User: Here is a 67-residue minibinder and its target, a DUF4332 domain-containing protein from Paenibacillus, possibly just one domain of it.

Target: MKNNKPPKLDLSTQERAALRKNKIKTSEIVHFTTDQLISLLSISEQRARELRARSEFQSIPSIGPKFAEDLIQLGYYSLDELRDKEGAVLFEELEKLCGVTIDPCVEDQFRLVIHYAGYPNSSKQWWDFTEERKKYRESSKDIQMKDK

Starting binder: QISEKQLKKYAEKYSVDDENEPIAARIAFIMFVKEMEKNSGEELSEKEVEKMLKEFLKAYEKFVKSQ

A model of the two together, with the target as the first chain:
Amino acid sequence: MKNNKPPKLDLSTQERAALRKNKIKTSEIVHFTTDQLISLLSISEQRARELRARSEFQSIPSIGPKFAEDLIQLGYYSLDELRDKEGAVLFEELEKLCGVTIDPCVEDQFRLVIHYAGYPNSSKQWWDFTEERKKYRESSKDIQMKDK
Amino acid sequence: QISEKQLKKYAEKYSVDDENEPIAARIAFIMFVKEMEKNSGEELSEKEVEKMLKEFLKAYEKFVKSQ
């Protein structure tokens, strides 16, 4: 079951006008290629990649704009790129990138989006991965403290 | 300005699969209009785009039914 809320994309006035003129919903942006978005919106390639990625990630139930930004900061712009990743590893990379300790529930969101990369018709939410995360972290205690 | 023959040609070119036909058809139309604006140097109004979209979807439906 897909997220019914429209994605938050922080669109410029120019971008909003172009979408409105062509009757394009923000949730539909993921269906355009980056080259098509560049042409339609008169934007840079990087901006087109970001818009498409934000629309795609926020199509996942329980995933909001802040986590979508986290994925982009790590260099991920599609669900396909996440297919062979591990949630705990991505969470540790985000903590390293930001230089701070992050709420463990963010790891559950990584686990969710990786799941959707392999199972796009899933109805799972990020909190369905909390028990998996807790079990993983319990087994990690035997390996001593994580490197920071 | 756009003929029914041209609409059918573009609908055929940009069709992807039956389950996504409406969104794929809309994308094909949108990109066709953008190409027209680029070639003519003239930007269509929102109202002109809406009229062309209705005509495009009607032609597309006729093409699909003829298959």

How does the binder sit?

Model: Its second helix lies across the target. Binder residues Ile23, Ile27, Ile30 and Met31 cover a patch that includes the target's Ile24, His31, Phe32 and Leu40, while binder Arg26 pairs with target Glu28. Alongside, glutamates from the second helix, the following loop and the third helix meet the target's basic Arg20, Lys21 and Lys23. These structures and all the effects on binding are predictions, not measurements, and may be mistaken.

User: What does I27V do?

Model: Ile27, in the binder's second helix, rests against target His31 and Phe32. With valine, the modelled interaction gets much weaker, and no reliable bound arrangement emerges. Valine is just one carbon smaller, which suggests that these rings need a closely fitting partner.

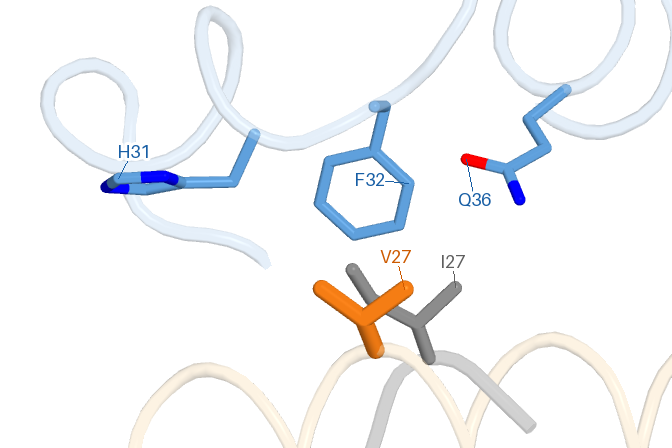
The I27V site, with the old side chain in gray, the new one in orange, and target His31, Phe32 and Gln36 in blue. Each close-up shows one of several predicted models, with close polar atoms joined by dashes; the text counts only contacts that most of the models share.

User: And E46Q, in the third helix?

Model: Binder Glu46 forms salt bridges with target Arg20 and Lys23 and touches Lys21. This variant has a far weaker modelled interaction and cannot be placed with confidence. Glutamine keeps the size but drops the charge, so attraction to the basic patch is probably what matters.

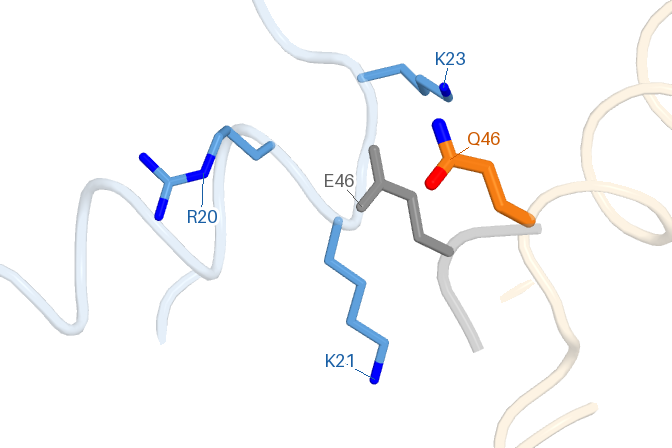
E46Q beside target Arg20, Lys21 and Lys23.

User: How about I27S?

Model: This replaces the isoleucine on target His31 and Phe32 again. The modelled interaction weakens sharply, leaving the binder's position uncertain. Small, polar serine presumably cannot cover the rings.

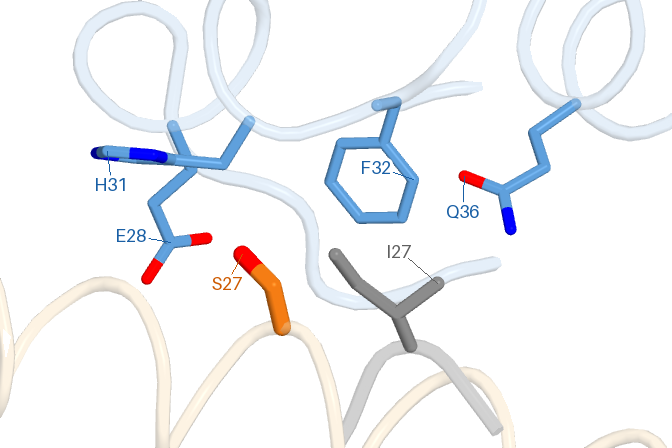
I27S with target Glu28, His31, Phe32 and Gln36.

User: What about I23T, one helical turn earlier?

Model: Binder Ile23 lies against target Glu28 and His31. Threonine makes the modelled interaction weaker. There is no dependable structure to inspect, but a shorter, more polar side chain may bury less of this edge of the patch.

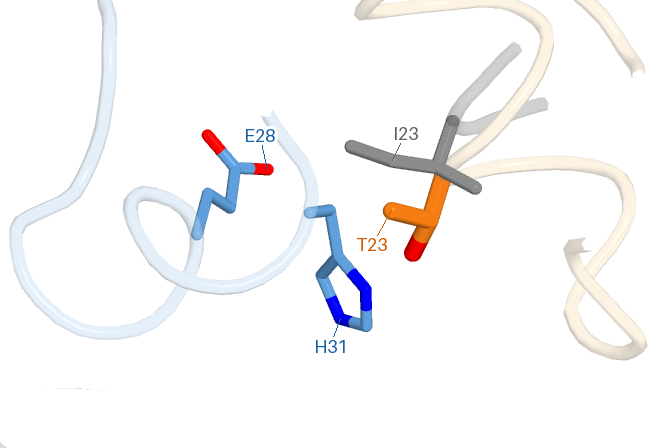
I23T near target Glu28 and His31.

User: And the same exchange at the other isoleucine, I27T?

Model: When threonine replaces the isoleucine touching target His31 and Phe32, the modelled interaction is much weaker, with no settled placement. Threonine branches as isoleucine does, so branching alone seems insufficient without the nonpolar bulk. The starting design remains the template.

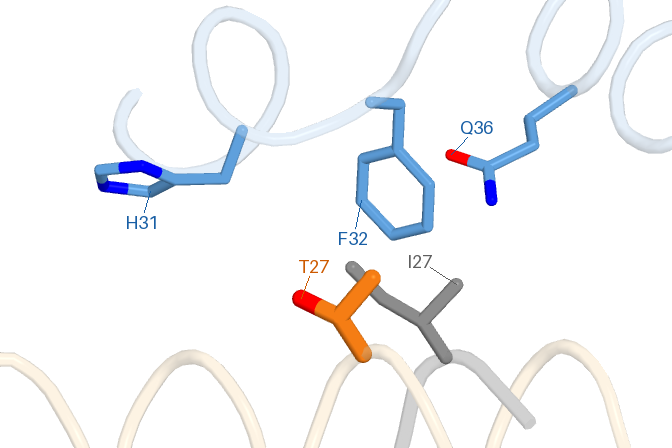
I27T facing target His31, Phe32 and Gln36.

User: What happens with R26K?

Model: Arg26, in the binder's second helix, hydrogen-bonds to the backbone of target Lys23 and makes a salt bridge with Glu28. The modelled interaction gets stronger, and this variant becomes the template. Lysine keeps both links and also lies against Glu28, while binder Val49 gains contact with target Asn22. The slimmer cation may fit this spot more easily.

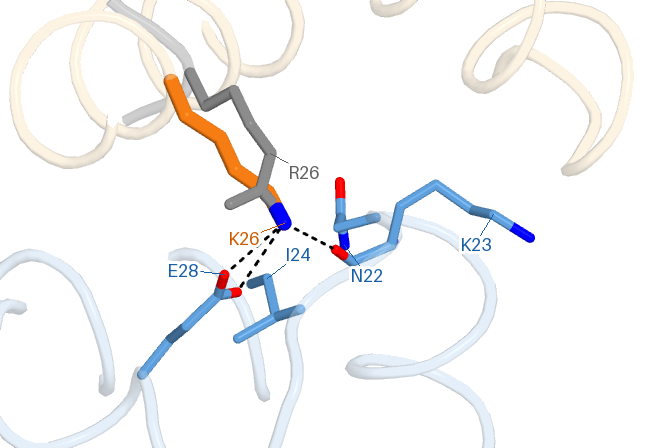
R26K among target Asn22, Lys23, Ile24 and Glu28.

User: What does L44A do to that template?

Model: Here Leu44, in the binder's loop, only grazes target Lys21. The modelled interaction is essentially unchanged, and leucine stays. Alanine grazes the same residue, so the larger side chain appears to add little.

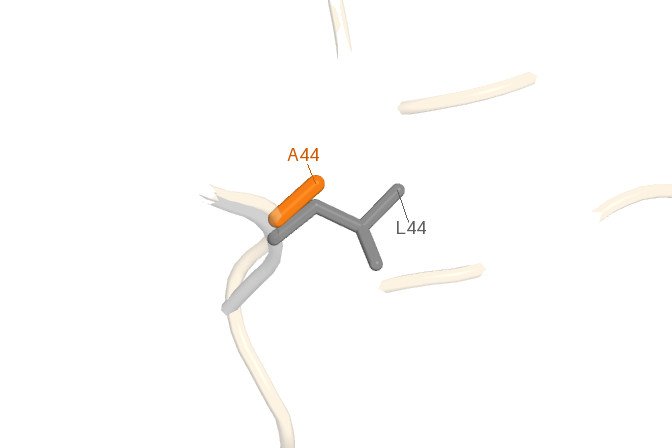
L44A, with no target residue close enough to draw.

User: How does I27H fare?

Model: It puts a ring in place of the isoleucine against target His31 and Phe32. The result is a far weaker modelled interaction, with no trustworthy placement. Histidine is flat and polar; taken with valine, serine and threonine, it suggests that the site needs both isoleucine's shape and its hydrophobicity.

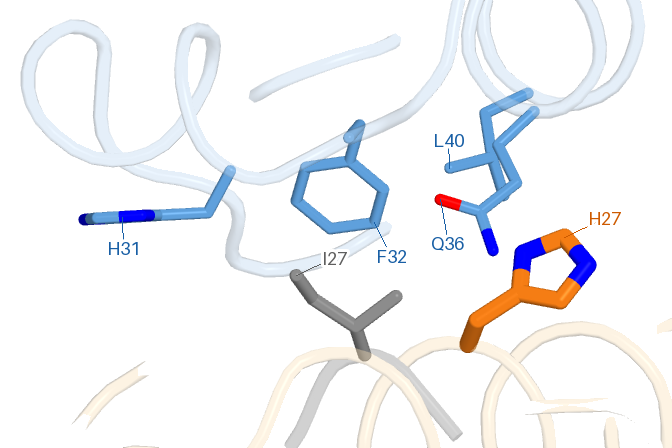
I27H with target His31, Phe32, Gln36 and Leu40.

User: And I30A?

Model: Ile30, midway along the binder's second helix, sits among target Asn22, Ile24 and Leu40. Alanine weakens the modelled interaction. Of those partners it reaches only Asn22. Binder Lys26 and Lys34 pick up contacts with target Ile24 and Ser39, respectively, but binder Glu43 loses its salt bridge to target Lys21, and binder Val49 leaves Asn22. The likely cost is unfilled hydrophobic space.

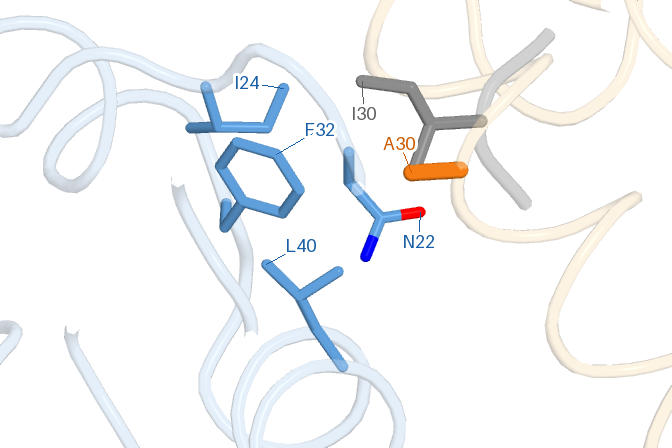
I30A amid target Asn22, Ile24, Phe32 and Leu40.

User: What about Y14E, in the first helix?

Model: Binder Tyr14 has no consistent contact with the target. With glutamate the modelled interaction strengthens, so Y14E joins R26K in the template. Glu14 makes no lasting contact either, and the only new feature is binder Glu21 lying near target Glu28, a like-charge pairing that would normally be unfavorable. The contacts do not explain this gain.

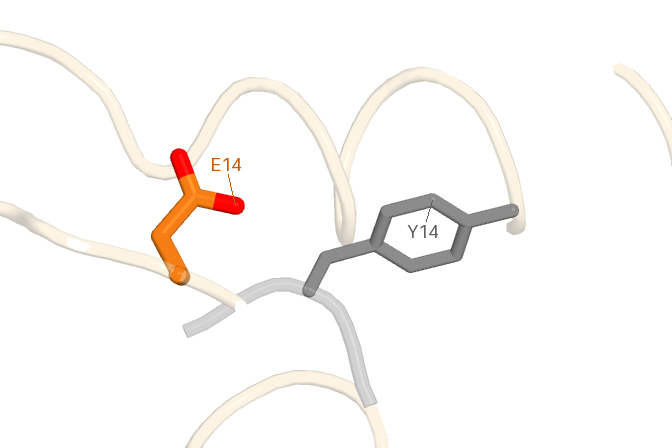
Y14E, with the old binder laid onto the new pose and no target residue near enough to draw.

User: What comes of M31Y?

Model: Met31, in the binder's second helix, leans on target Gln36 and Leu40. The modelled interaction becomes much weaker, and the binder has no clear bound position. Tyrosine's rigid ring may not fit where flexible methionine does.

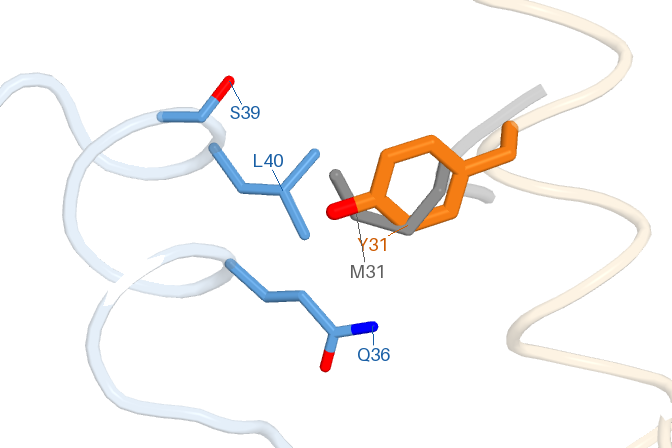
M31Y next to target Gln36, Ser39 and Leu40.

User: And E37W, farther along that helix?

Model: Binder Glu37 forms a salt bridge with target Lys21. Tryptophan greatly weakens the modelled interaction, and no convincing complex is predicted. The lost charge, the added bulk or both could be responsible.

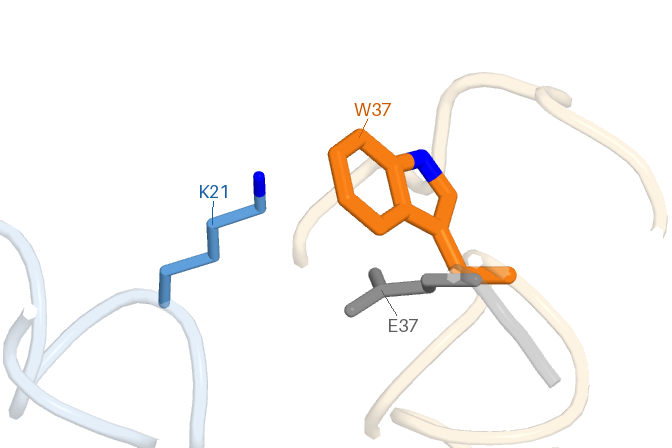
E37W beside target Lys21.

User: How about I30L?

Model: The template's isoleucine touches target Asn22, Ile24 and Leu40. Leucine gives a stronger modelled interaction and is carried forward with R26K and Y14E. It keeps those partners and also reaches target Phe32, though binder Lys26 no longer lies closely against target Glu28 and retains just the salt bridge there. Leucine has the same volume but branches farther out, so it probably fills more of the space that alanine leaves open.

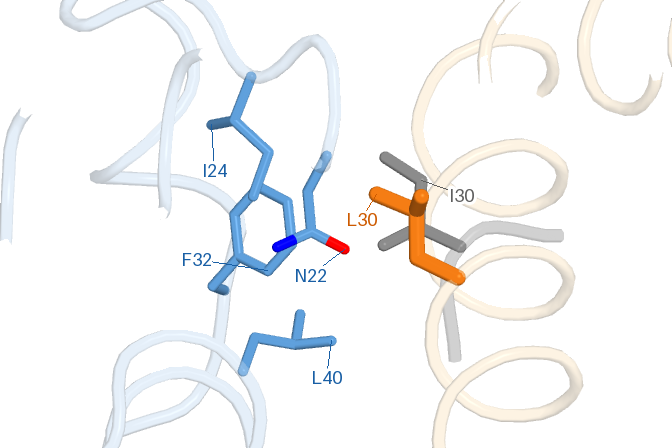
I30L amid target Asn22, Ile24, Phe32 and Leu40.

User: What does E50D do?

Model: Glu50, in the binder's third helix, rests on target Lys23. The modelled interaction holds about level, so the template keeps glutamate. Aspartate maintains the contact and adds a salt bridge to Lys23, whose benefit may be offset by the cost of drawing charges out of water.

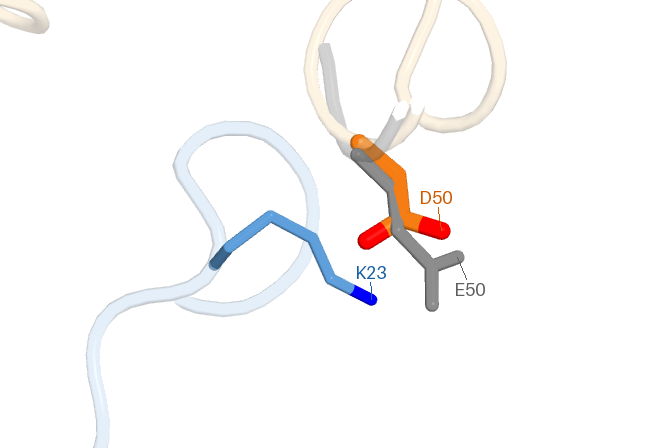
E50D near target Lys23.

User: And M52Q, in the same helix?

Model: Binder Met52 makes no persistent contact with the target. The substitution leaves the modelled interaction much as it is and is not adopted. Glutamine makes no such contact either, which probably explains the indifference.

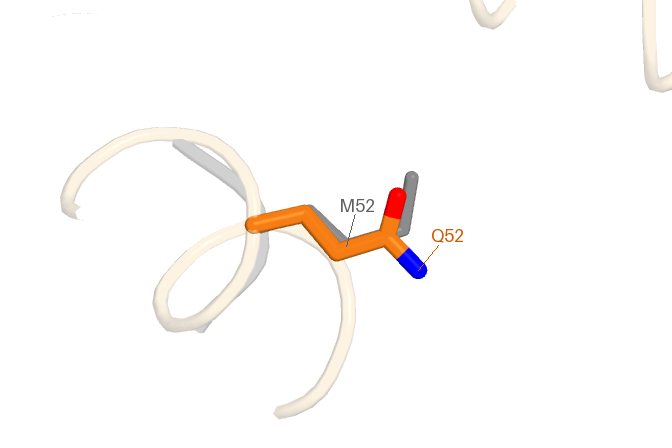
M52Q, with no target residue within drawing range.

User: What about the charge reversal E19K?

Model: Glu19 sits in a binder loop without a regular partner on the target. There is no appreciable change in the modelled interaction, and the template stands. Lysine finds no partner either, so the charge here seems to matter little.

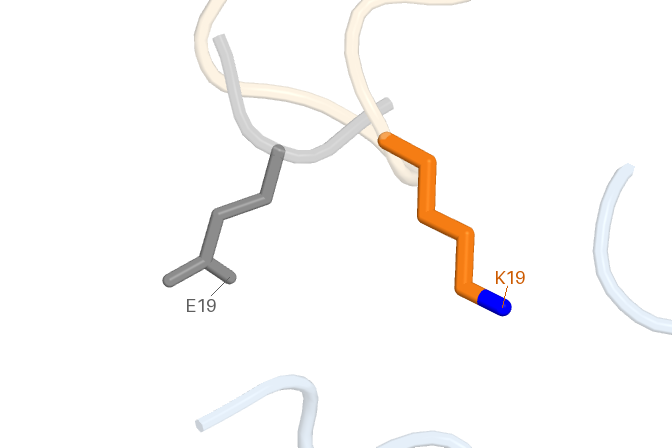
E19K, with the old binder superposed on the new pose and no target residue close enough to show.

User: How does E50Q compare with the template?

Model: It neutralizes the glutamate resting on target Lys23. The modelled interaction stays about the same, and glutamate is retained. Gln50 still touches Lys23 and hydrogen-bonds to the backbone of target Arg20. Target Lys21 gains a salt bridge from binder Glu43, a backbone hydrogen bond with binder Leu44, and contact with binder Val49, which leaves target Asn22. Meanwhile binder Glu46 loses its bridge to Lys23. The gains and losses may cancel.

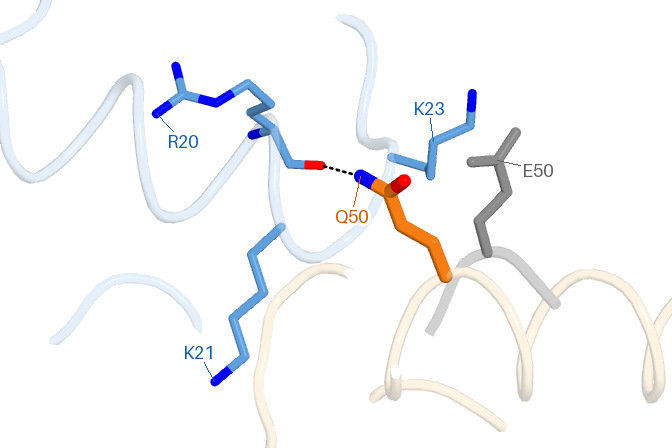
E50Q with target Arg20, Lys21 and Lys23.

User: What happens with L53E?

Model: Leu53, in the template's third helix, lies against target Lys23. The modelled interaction gets far weaker. Despite its opposite charge, Glu53 forms no stable contact with that lysine. Binder Glu43 gains a salt bridge to target Lys21, but binder Glu37 loses its own, and binder Glu46 comes away from target Arg20 and Lys21. Leucine may be needed to cover the lysine's hydrocarbon stem or to hold the binder's helices in position.

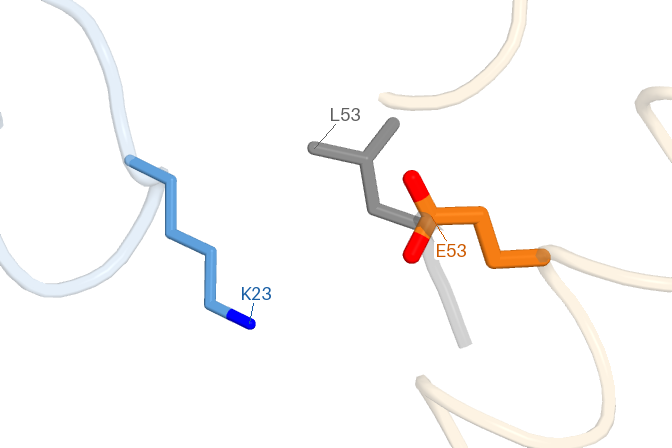
L53E beside target Lys23.

User: And V49K?

Model: Val49, also in the binder's third helix, touches target Asn22. A weaker modelled interaction results, so valine stays. Lysine hydrogen-bonds to Asn22, and the salt bridge to target Lys21 passes from binder Glu37 to Glu43. A long, positive side chain beside the target's basic patch plausibly costs more than the hydrogen bond returns.

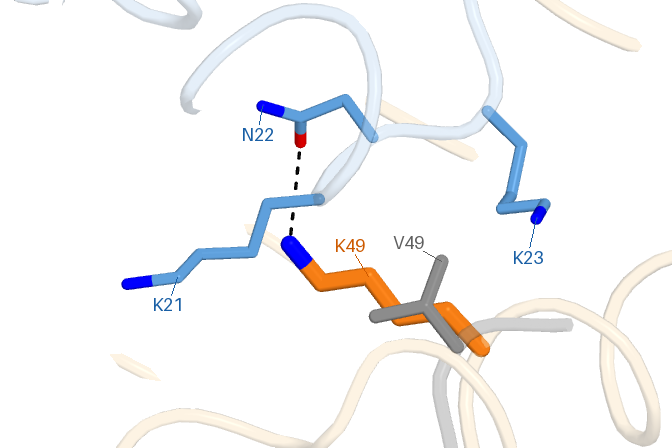
V49K near target Lys21, Asn22 and Lys23.

User: Which design comes out best overall?

Model: The template carrying Y14E+R26K+I30L. Its modelled interaction is much stronger than the starting design's, and its interface is predicted with confidence.

Final binder: QISEKQLKKYAEKESVDDENEPIAAKIAFLMFVKEMEKNSGEELSEKEVEKMLKEFLKAYEKFVKSQ

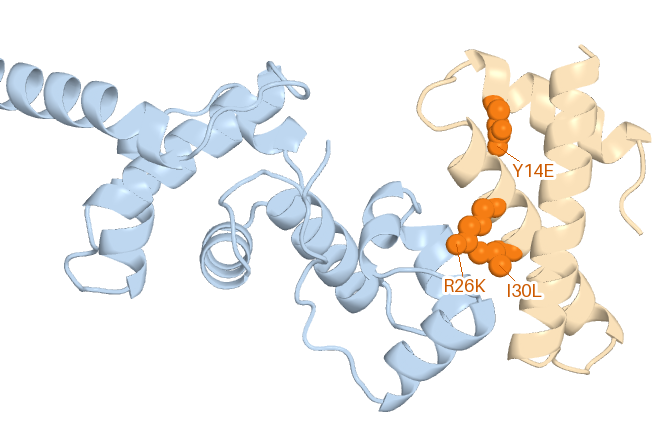
The whole final complex, with the target in pale blue, the binder in pale orange, and the side chains changed by Y14E+R26K+I30L as orange spheres.

User: So what does this target want from a binder?

Model: The predictions favor a closely fitted nonpolar face on the binder's second helix, with Ile23, Ile27, Leu30 and Met31 covering the target's patch around Ile24, His31, Phe32 and Leu40. Position 27 accepts none of the replacements tried, and position 30 prefers leucine to isoleucine, and isoleucine to alanine.

Around that face they favor complementary charges: binder Lys26 for target Glu28, and binder Glu37 and Glu46 for the target's Arg20, Lys21 and Lys23 patch. Binder Val49 and Leu53 do better than the charged replacements tried, even beside that patch. Glutamate is also favored at binder position 14, for unclear reasons, while positions 19, 44, 50 and 52 tolerate the substitutions tried.

The predictions argue against shrinking the nonpolar face or making it polar, placing bulky aromatics at binder positions 31 or 37, neutralizing Glu46, and putting lysine at 49 or glutamate at 53.